The starting design is a 77-residue minibinder that lies against the C-terminal region of its target, a histidine phosphatase family protein from an Actinomycetes bacterium. All complexes here are modelled, and all binding outcomes are predicted from them, not measured.

Target sequence: MTQPRRVVFWRHGRTDWNASGRFQGQANSDLDEVGIAQARAAAIELAKLKPVIVMSSDLKRAHDTALHLTNSLELEVVLDEGLRETHVGVWEGMFRADIEREHTEDLAQWIAGTNIRPGLHGETRTEVALRVRAAVDRGLACLEPGQTMVCVTHGASAMSGVASLLELPLEMWPVFWVMPNCSWSTVIEVPTPTGGNWRLFEYANKVPAS

Starting binder: MESRFRFEPEPVESEDDDGPPFRRPPDSDETELVYRPNNPKLRVRVRVAAGASSEDLREVVEEFREYVARNPEFRRR

Co-folded model of the target and the binder:
Amino acid sequence: MTQPRRVVFWRHGRTDWNASGRFQGQANSDLDEVGIAQARAAAIELAKLKPVIVMSSDLKRAHDTALHLTNSLELEVVLDEGLRETHVGVWEGMFRADIEREHTEDLAQWIAGTNIRPGLHGETRTEVALRVRAAVDRGLACLEPGQTMVCVTHGASAMSGVASLLELPLEMWPVFWVMPNCSWSTVIEVPTPTGGNWRLFEYANKVPAS
Amino acid sequence: MESRFRFEPEPVESEDDDGPPFRRPPDSDETELVYRPNNPKLRVRVRVAAGASSEDLREVVEEFREYVARNPEFRRR
């Protein structure tokens, strides 16, 4: 039987926008000092998995996080826009408190996992999952049995990637709490006669704060 | 009817509250899932076996829903 492949979804380190409660979507915010320290510490642990492929969202916060891992492994980051965070429409740049006040019902539904368009014209959760899954499949095409791939991405996009590989219907996604900055989740492929079957190995693992 | 899962409710102090520091349990082949009930001040942890399948996770979700229904503090106030 073939050895299992592993996909690790790694959420980027903290940004100033995370710290202040601002929705980022596809805006290009920067890691703050805490986020850089988180990325450095998580990269030490993730390097122990000896990944052979590191893919990343091309958004700066994700790419900068990935570099802490690839620099230590002498790997290049493979950028893929499919790993971007949800496009959140007019919510981009808004503080959560303002969204709660001005878009009360839509925000509540989006948080509950309903397949609405955030920010009036943003991406639905299923649209994000489809592009995230396509990006993961592109990396898997280069991943051999027994090897590990790391996909550096964001909060909602990481959840959708995990759920997509597990083939979970949208109504089950609320079982996944939001991944902390720089945490990671792992799914493993268990080969079957008809193809691989993905299983949840760990969710939202993180380096303890010191 | 007895539950196969132990659900552990805990308070949420803020939106950035990650919960207690992660400690890798020795000898554990489990991971934790966290369910967000319709009360933003609370979350519920449950441990599942590493390698949980879609069917295992479906069962967890069904038991989460029953647990929340039996515990009024998880409903919106």

The binder's second strand runs along target residues Pro174 to Trp177, with a backbone hydrogen bond between binder Val34 and target Trp177. The binder loop from Ala50 to Ser53 meets the target strand at Arg199 to Phe201, and the helix that follows covers target Leu168, Met172 and Val175. Each candidate makes one mutation in the incumbent, the best binder so far.

## Thr31 to Trp

Within the binder, the Thr31 to Trp change decreases predicted affinity for the target. Thr31, on the second strand, rests against target Glu202 and hydrogen bonds to the backbone of Tyr203. The mutant cannot be placed reliably, perhaps because an indole is too bulky here and cannot reproduce that bond.

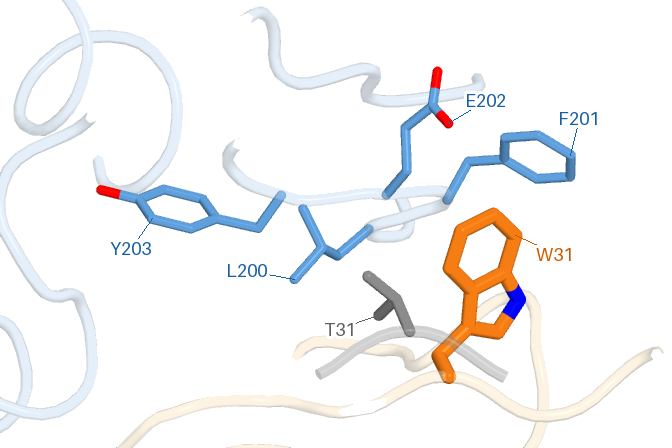
Thr31 to Trp beside target Glu202 and Tyr203, with the old side chain gray, the new one orange and target residues blue. Dashes in these pictures mark polar contacts in a single prediction; the text goes by what most predictions agree on, which may be fewer bonds.

## Phe64 to Trp

Should Phe64 become Trp, recognition of the target is expected to continue essentially unaltered. Neither ring makes a consistent target contact from this helix position. Elsewhere, binder Arg23 and Arg24 reach target Pro208 and Phe201, while binder Val61 leaves Val175.

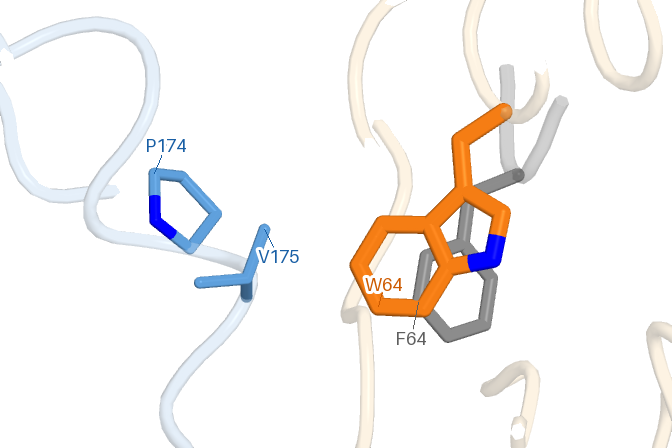
Phe64 to Trp, with target Pro174 and Val175.

## Phe64 to Leu

When introduced into this binder, Phe64 to Leu has no appreciable effect on modelled binding. Leucine only grazes target Val175, so the position seems tolerant of different hydrophobic shapes.

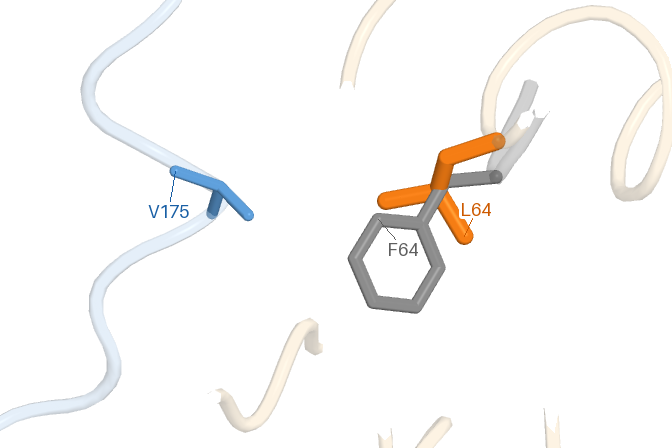
Phe64 to Leu, with target Val175.

## Ser53 to Glu

Ser53 to Glu is a setback for predicted binding. The serine sits just before the helix, against target Arg199, and with glutamate the model finds no dependable docking. An acid beside an arginine looks attractive, but this loop may need a shorter side chain.

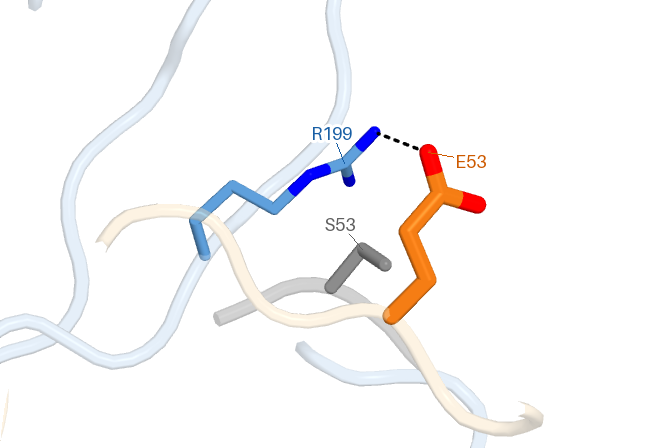
Ser53 to Glu, with target Arg199.

## Ala50 to Leu

The Ala50 to Leu change leaves computed affinity about the same. Both residues lean on target Phe201 from the loop, and the larger one finds no additional partner.

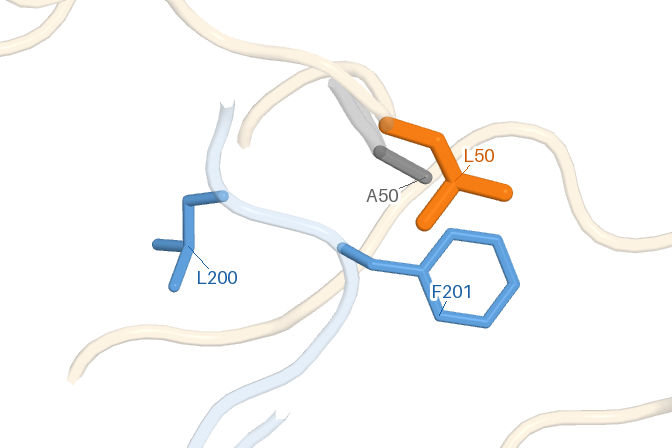
Ala50 to Leu, with target Leu200 and Phe201.

## Leu33 to Ser

Should Leu33 become Ser, recognition is predicted to deteriorate. Leucine reaches from the second strand to target Phe176 and Tyr203, whereas the serine candidate has no well-defined binding mode. A small polar group probably cannot cover those aromatic surfaces.

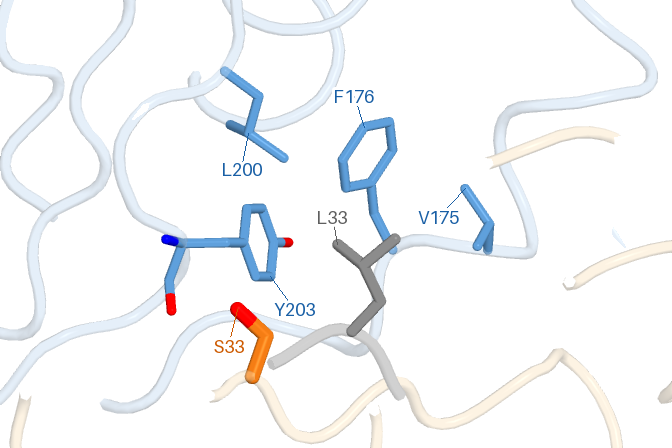
Leu33 to Ser, laid onto the earlier design's pose, with target Phe176 and Tyr203.

## Gly51 to Pro

When introduced into this binder, Gly51 to Pro improves predicted binding. The loop trades glycine's backbone hydrogen bond to target Leu200 for ring contacts with Ile188 and Arg199. Binder Arg24 also gains target Phe201, while Thr31 loses its packing against Glu202. Proline has no amide hydrogen to donate, but may more than compensate by stiffening the loop and adding nonpolar surface. This candidate replaces the starting design as the incumbent.

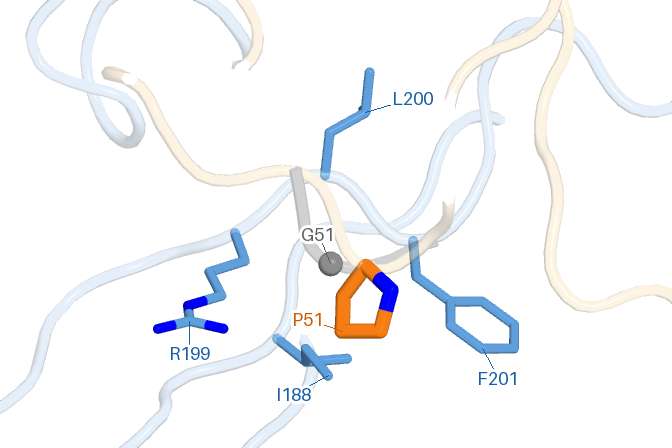
Gly51 to Pro, with target Ile188, Arg199 and Leu200.

## Pro51 to Glu

Pro51 to Glu is a large setback for modelled binding. Without the ring against target Ile188 and Arg199, the binder has no trustworthy placement. A looser loop and a charge beside isoleucine could both contribute.

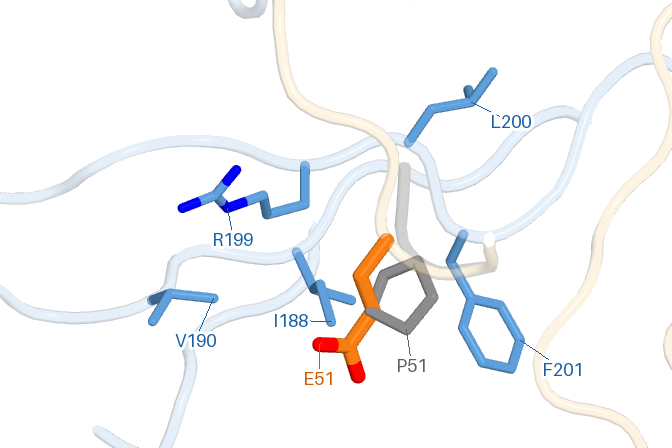
Pro51 to Glu, with target Ile188, Val190 and Arg199.

## Ala50 to Gly

The Ala50 to Gly change decreases predicted affinity. Alanine only brushes target Leu200 and Phe201 in this incumbent, and glycine holds no lasting contact. The larger changes are remote: although binder Phe22 gains target Glu202, the second strand loses its hydrogen bonds to target Tyr203 and Trp177 and the Leu33 contact with Phe176. Extra loop flexibility may alter how the whole binder sits.

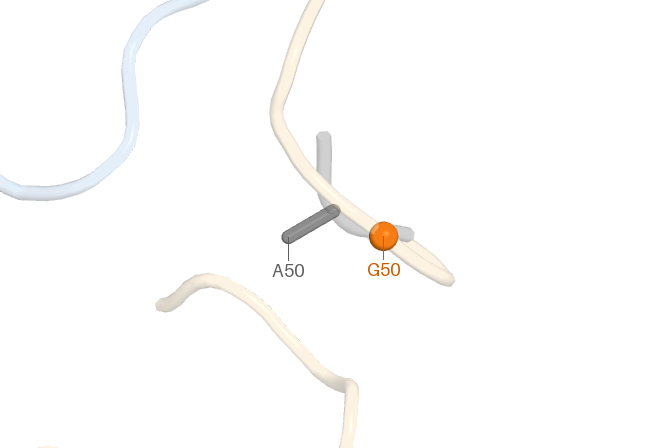
Ala50 to Gly, with the old binder laid onto the new pose and no target residue near enough to draw.

## Arg65 to Tyr

With Arg65 changed to Tyr, recognition is expected to stay much as it is. This helix position exchanges a hydrogen bond to the backbone of target Glu171 for packing against Val175. Binder Arg36 and Phe64 also engage Val175, and binder Tyr35 shifts from Pro174 to Phe176. The gains and losses apparently balance, and the incumbent keeps arginine.

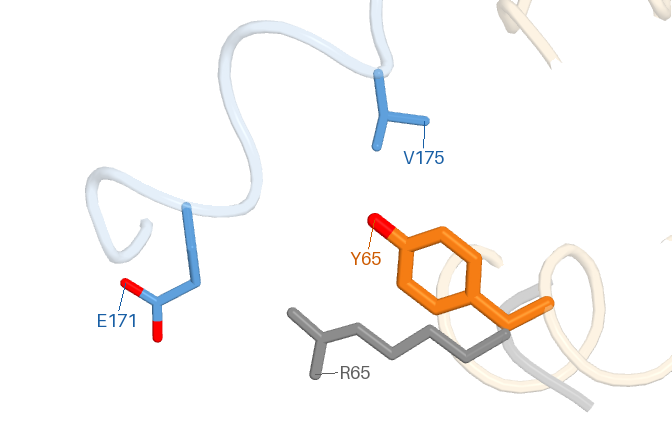
Arg65 to Tyr, with target Glu171 and Val175.

## Glu15 to Met

Glu15 to Met has little effect on computed binding. The loop loses a salt bridge to target Arg96, and methionine finds no regular partner, while binder Arg24 gains a hydrogen bond to the backbone of target Phe201. The ion pair seems dispensable.

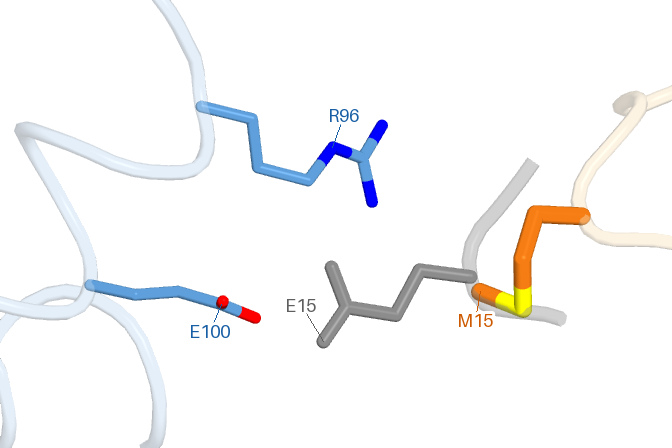
Glu15 to Met, with target Arg96 and Glu100.

## Ser54 to Phe

Introduced into this binder, Ser54 to Phe is a neutral change for predicted binding. At the start of the helix, serine skims target Leu166 and Leu168, whereas phenylalanine spreads across Glu167, Leu168, Pro169 and Met172. The contacts do not explain why this brings no benefit, and serine stays.

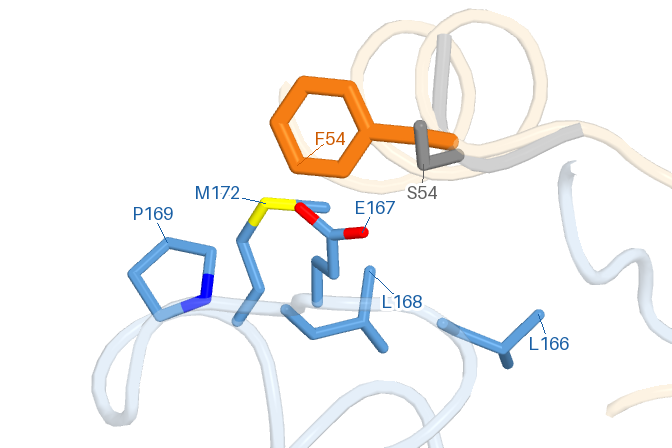
Ser54 to Phe, with target Leu166 through Pro169 and Met172.

## Asn38 to Pro

Within the binder, the Asn38 to Pro change increases predicted affinity. Neither residue keeps a contact with the target, but their neighbours adjust. Binder Arg36 gains hydrogen bonds to the backbones of target Pro174 and Val175, and Tyr35 moves from Pro174 to Phe176. Farther away, binder Pro21 loses target Lys206. Proline may steady the loop leaving the second strand, though similar shifts brought no gain with Arg65 to Tyr, so contacts are an incomplete explanation. The incumbent now carries Pro38 and Pro51.

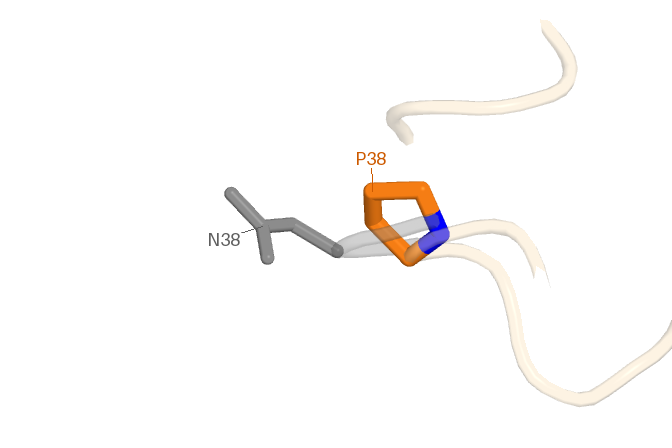
Asn38 to Pro, with no target residue near enough to draw.

## Pro51 to Glu alongside Pro38

Should Pro51 become Glu in this background, modelled recognition deteriorates. This time glutamate retains the contacts with target Ile188 and Arg199 and even restores the backbone hydrogen bond to Leu200. That suggests proline's advantage lies in its rigidity or uncharged ring more than in which residues it touches.

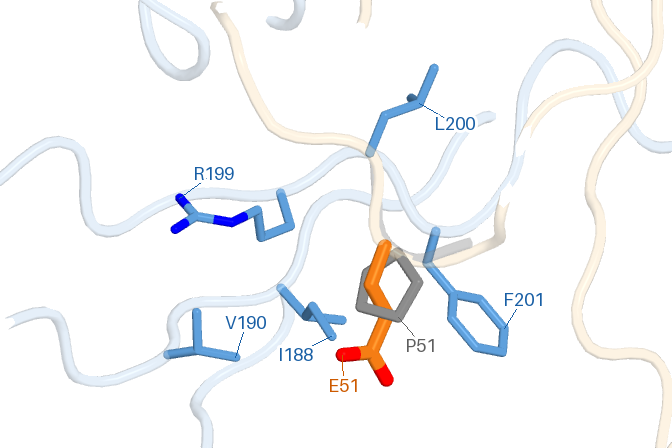
Pro51 to Glu, with target Ile188, Arg199 and Leu200.

## Arg23 to Gln

Arg23 to Gln has no clear effect on predicted binding. The loop arginine makes glancing contact with target Asn205, and glutamine touches Asn205, Lys206 and Val207 just as lightly. Neither appears to anchor this incumbent.

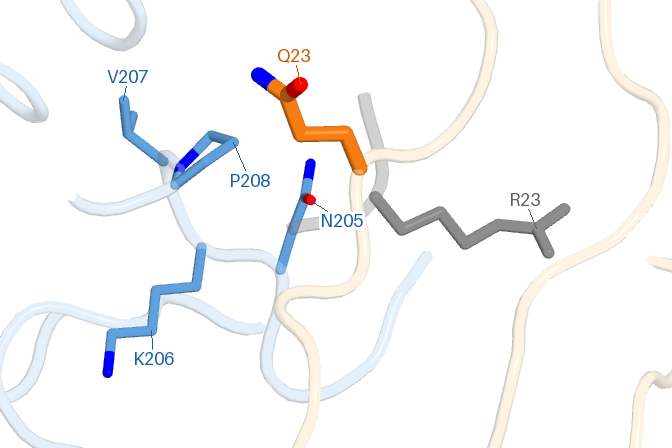
Arg23 to Gln, with target Asn205 through Pro208.

## Arg36 to Ile

Arg36 to Ile is a setback for computed binding. Just beyond the second strand, arginine hydrogen bonds to the backbones of target Ile111 and Pro174, pairs its main chain with Val175 and lies against Trp177. Isoleucine keeps only the Trp177 contact. Binder Tyr35 and Phe64 also lose target Phe176 and Val175, though Pro21 gains Pro208. The site probably needs arginine's reach and hydrogen bond donors.

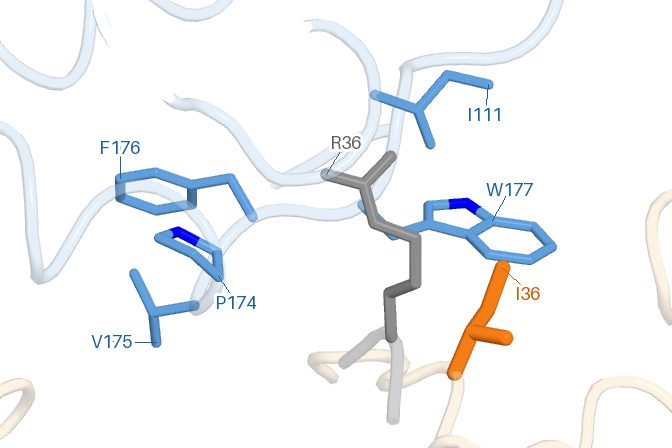
Arg36 to Ile, with target Ile111 and Pro174 through Trp177.

## Tyr35 to Leu

The Tyr35 to Leu change increases predicted affinity. Both residues contact target Val175 and Phe176 from the second strand, but a wholly nonpolar side chain may suit this greasy patch better. At a distance, binder Pro21 gains target Pro208, and binder Arg23 forms a salt bridge with Glu45. Leu35 joins the two prolines in the incumbent.

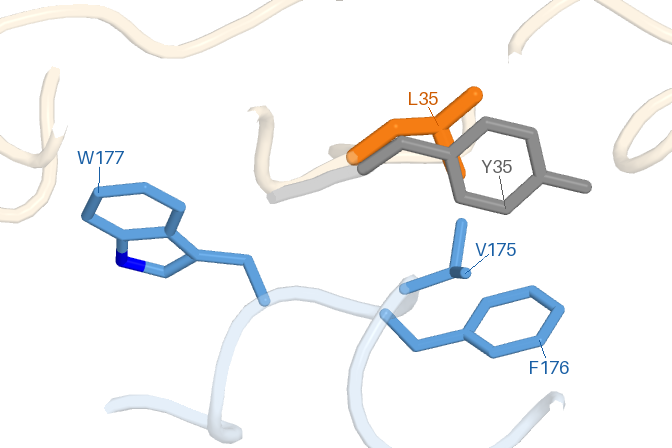
Tyr35 to Leu, with target Val175, Phe176 and Trp177.

## Leu35 to Phe

Should Leu35 become Phe, recognition is expected to remain about the same. Phenylalanine keeps the contacts with target Val175 and Phe176, and binder Arg36 adds packing against Ile111. Since an aromatic ring is tolerated, tyrosine's drawback is probably its hydroxyl. Leucine stays.

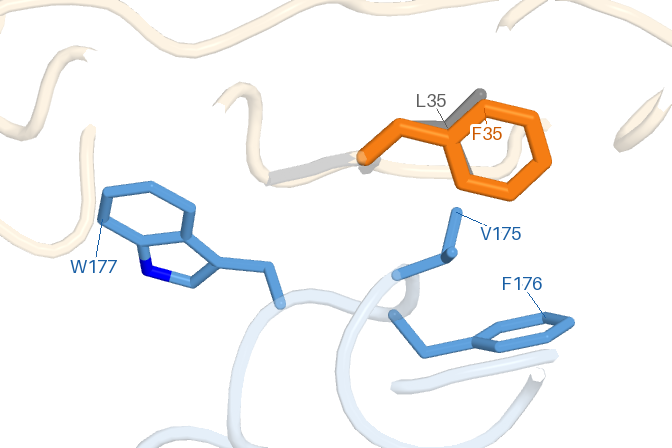
Leu35 to Phe, with target Val175, Phe176 and Trp177.

## The best design and what the target favors

The best design combines Tyr35 to Leu, Asn38 to Pro and Gly51 to Pro. Its predicted binding is far better than that of the start, and its interface is modelled with confidence.

Final binder: MESRFRFEPEPVESEDDDGPPFRRPPDSDETELVLRPPNPKLRVRVRVAAPASSEDLREVVEEFREYVARNPEFRRR

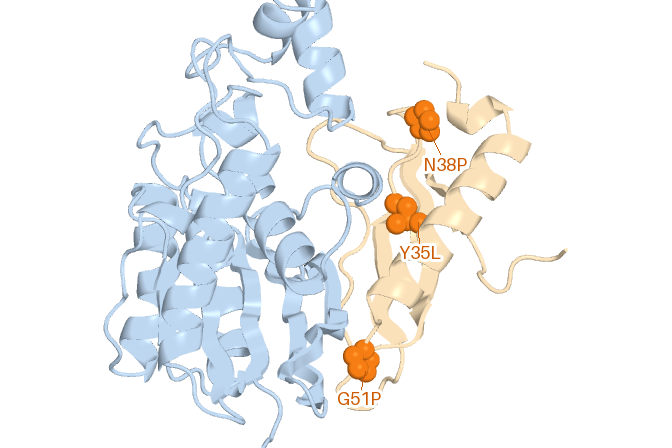
The whole final complex, with the target pale blue, the binder pale orange and side chains that differ from the start as orange spheres.

The predictions favor a binder that covers the target's hydrophobic stretch from Pro174 to Trp177 while hydrogen bonding to its backbone. On the binder, that means leucine at 33, main-chain pairing at 34, leucine or phenylalanine at 35 and arginine at 36, with proline at 38 apparently supporting them.

Against target Ile188 and Arg199 to Phe201, they favor a restrained binder loop, with alanine or leucine at 50, proline at 51, a backbone hydrogen bond from 52 and a small serine at 53. The binder helix covers target Leu168, Met172 and Val175 through Leu57 and Val61, although those two positions are untested.

The substitutions tried at binder positions 15, 23, 54, 64 and 65 make little predicted difference, even when they add contacts. The models argue against bulky tryptophan at 31, polar serine at 33, tyrosine at 35, isoleucine at 36 and flexible glycine at 50, and against glutamate at 51 or 53 despite the nearby target arginine.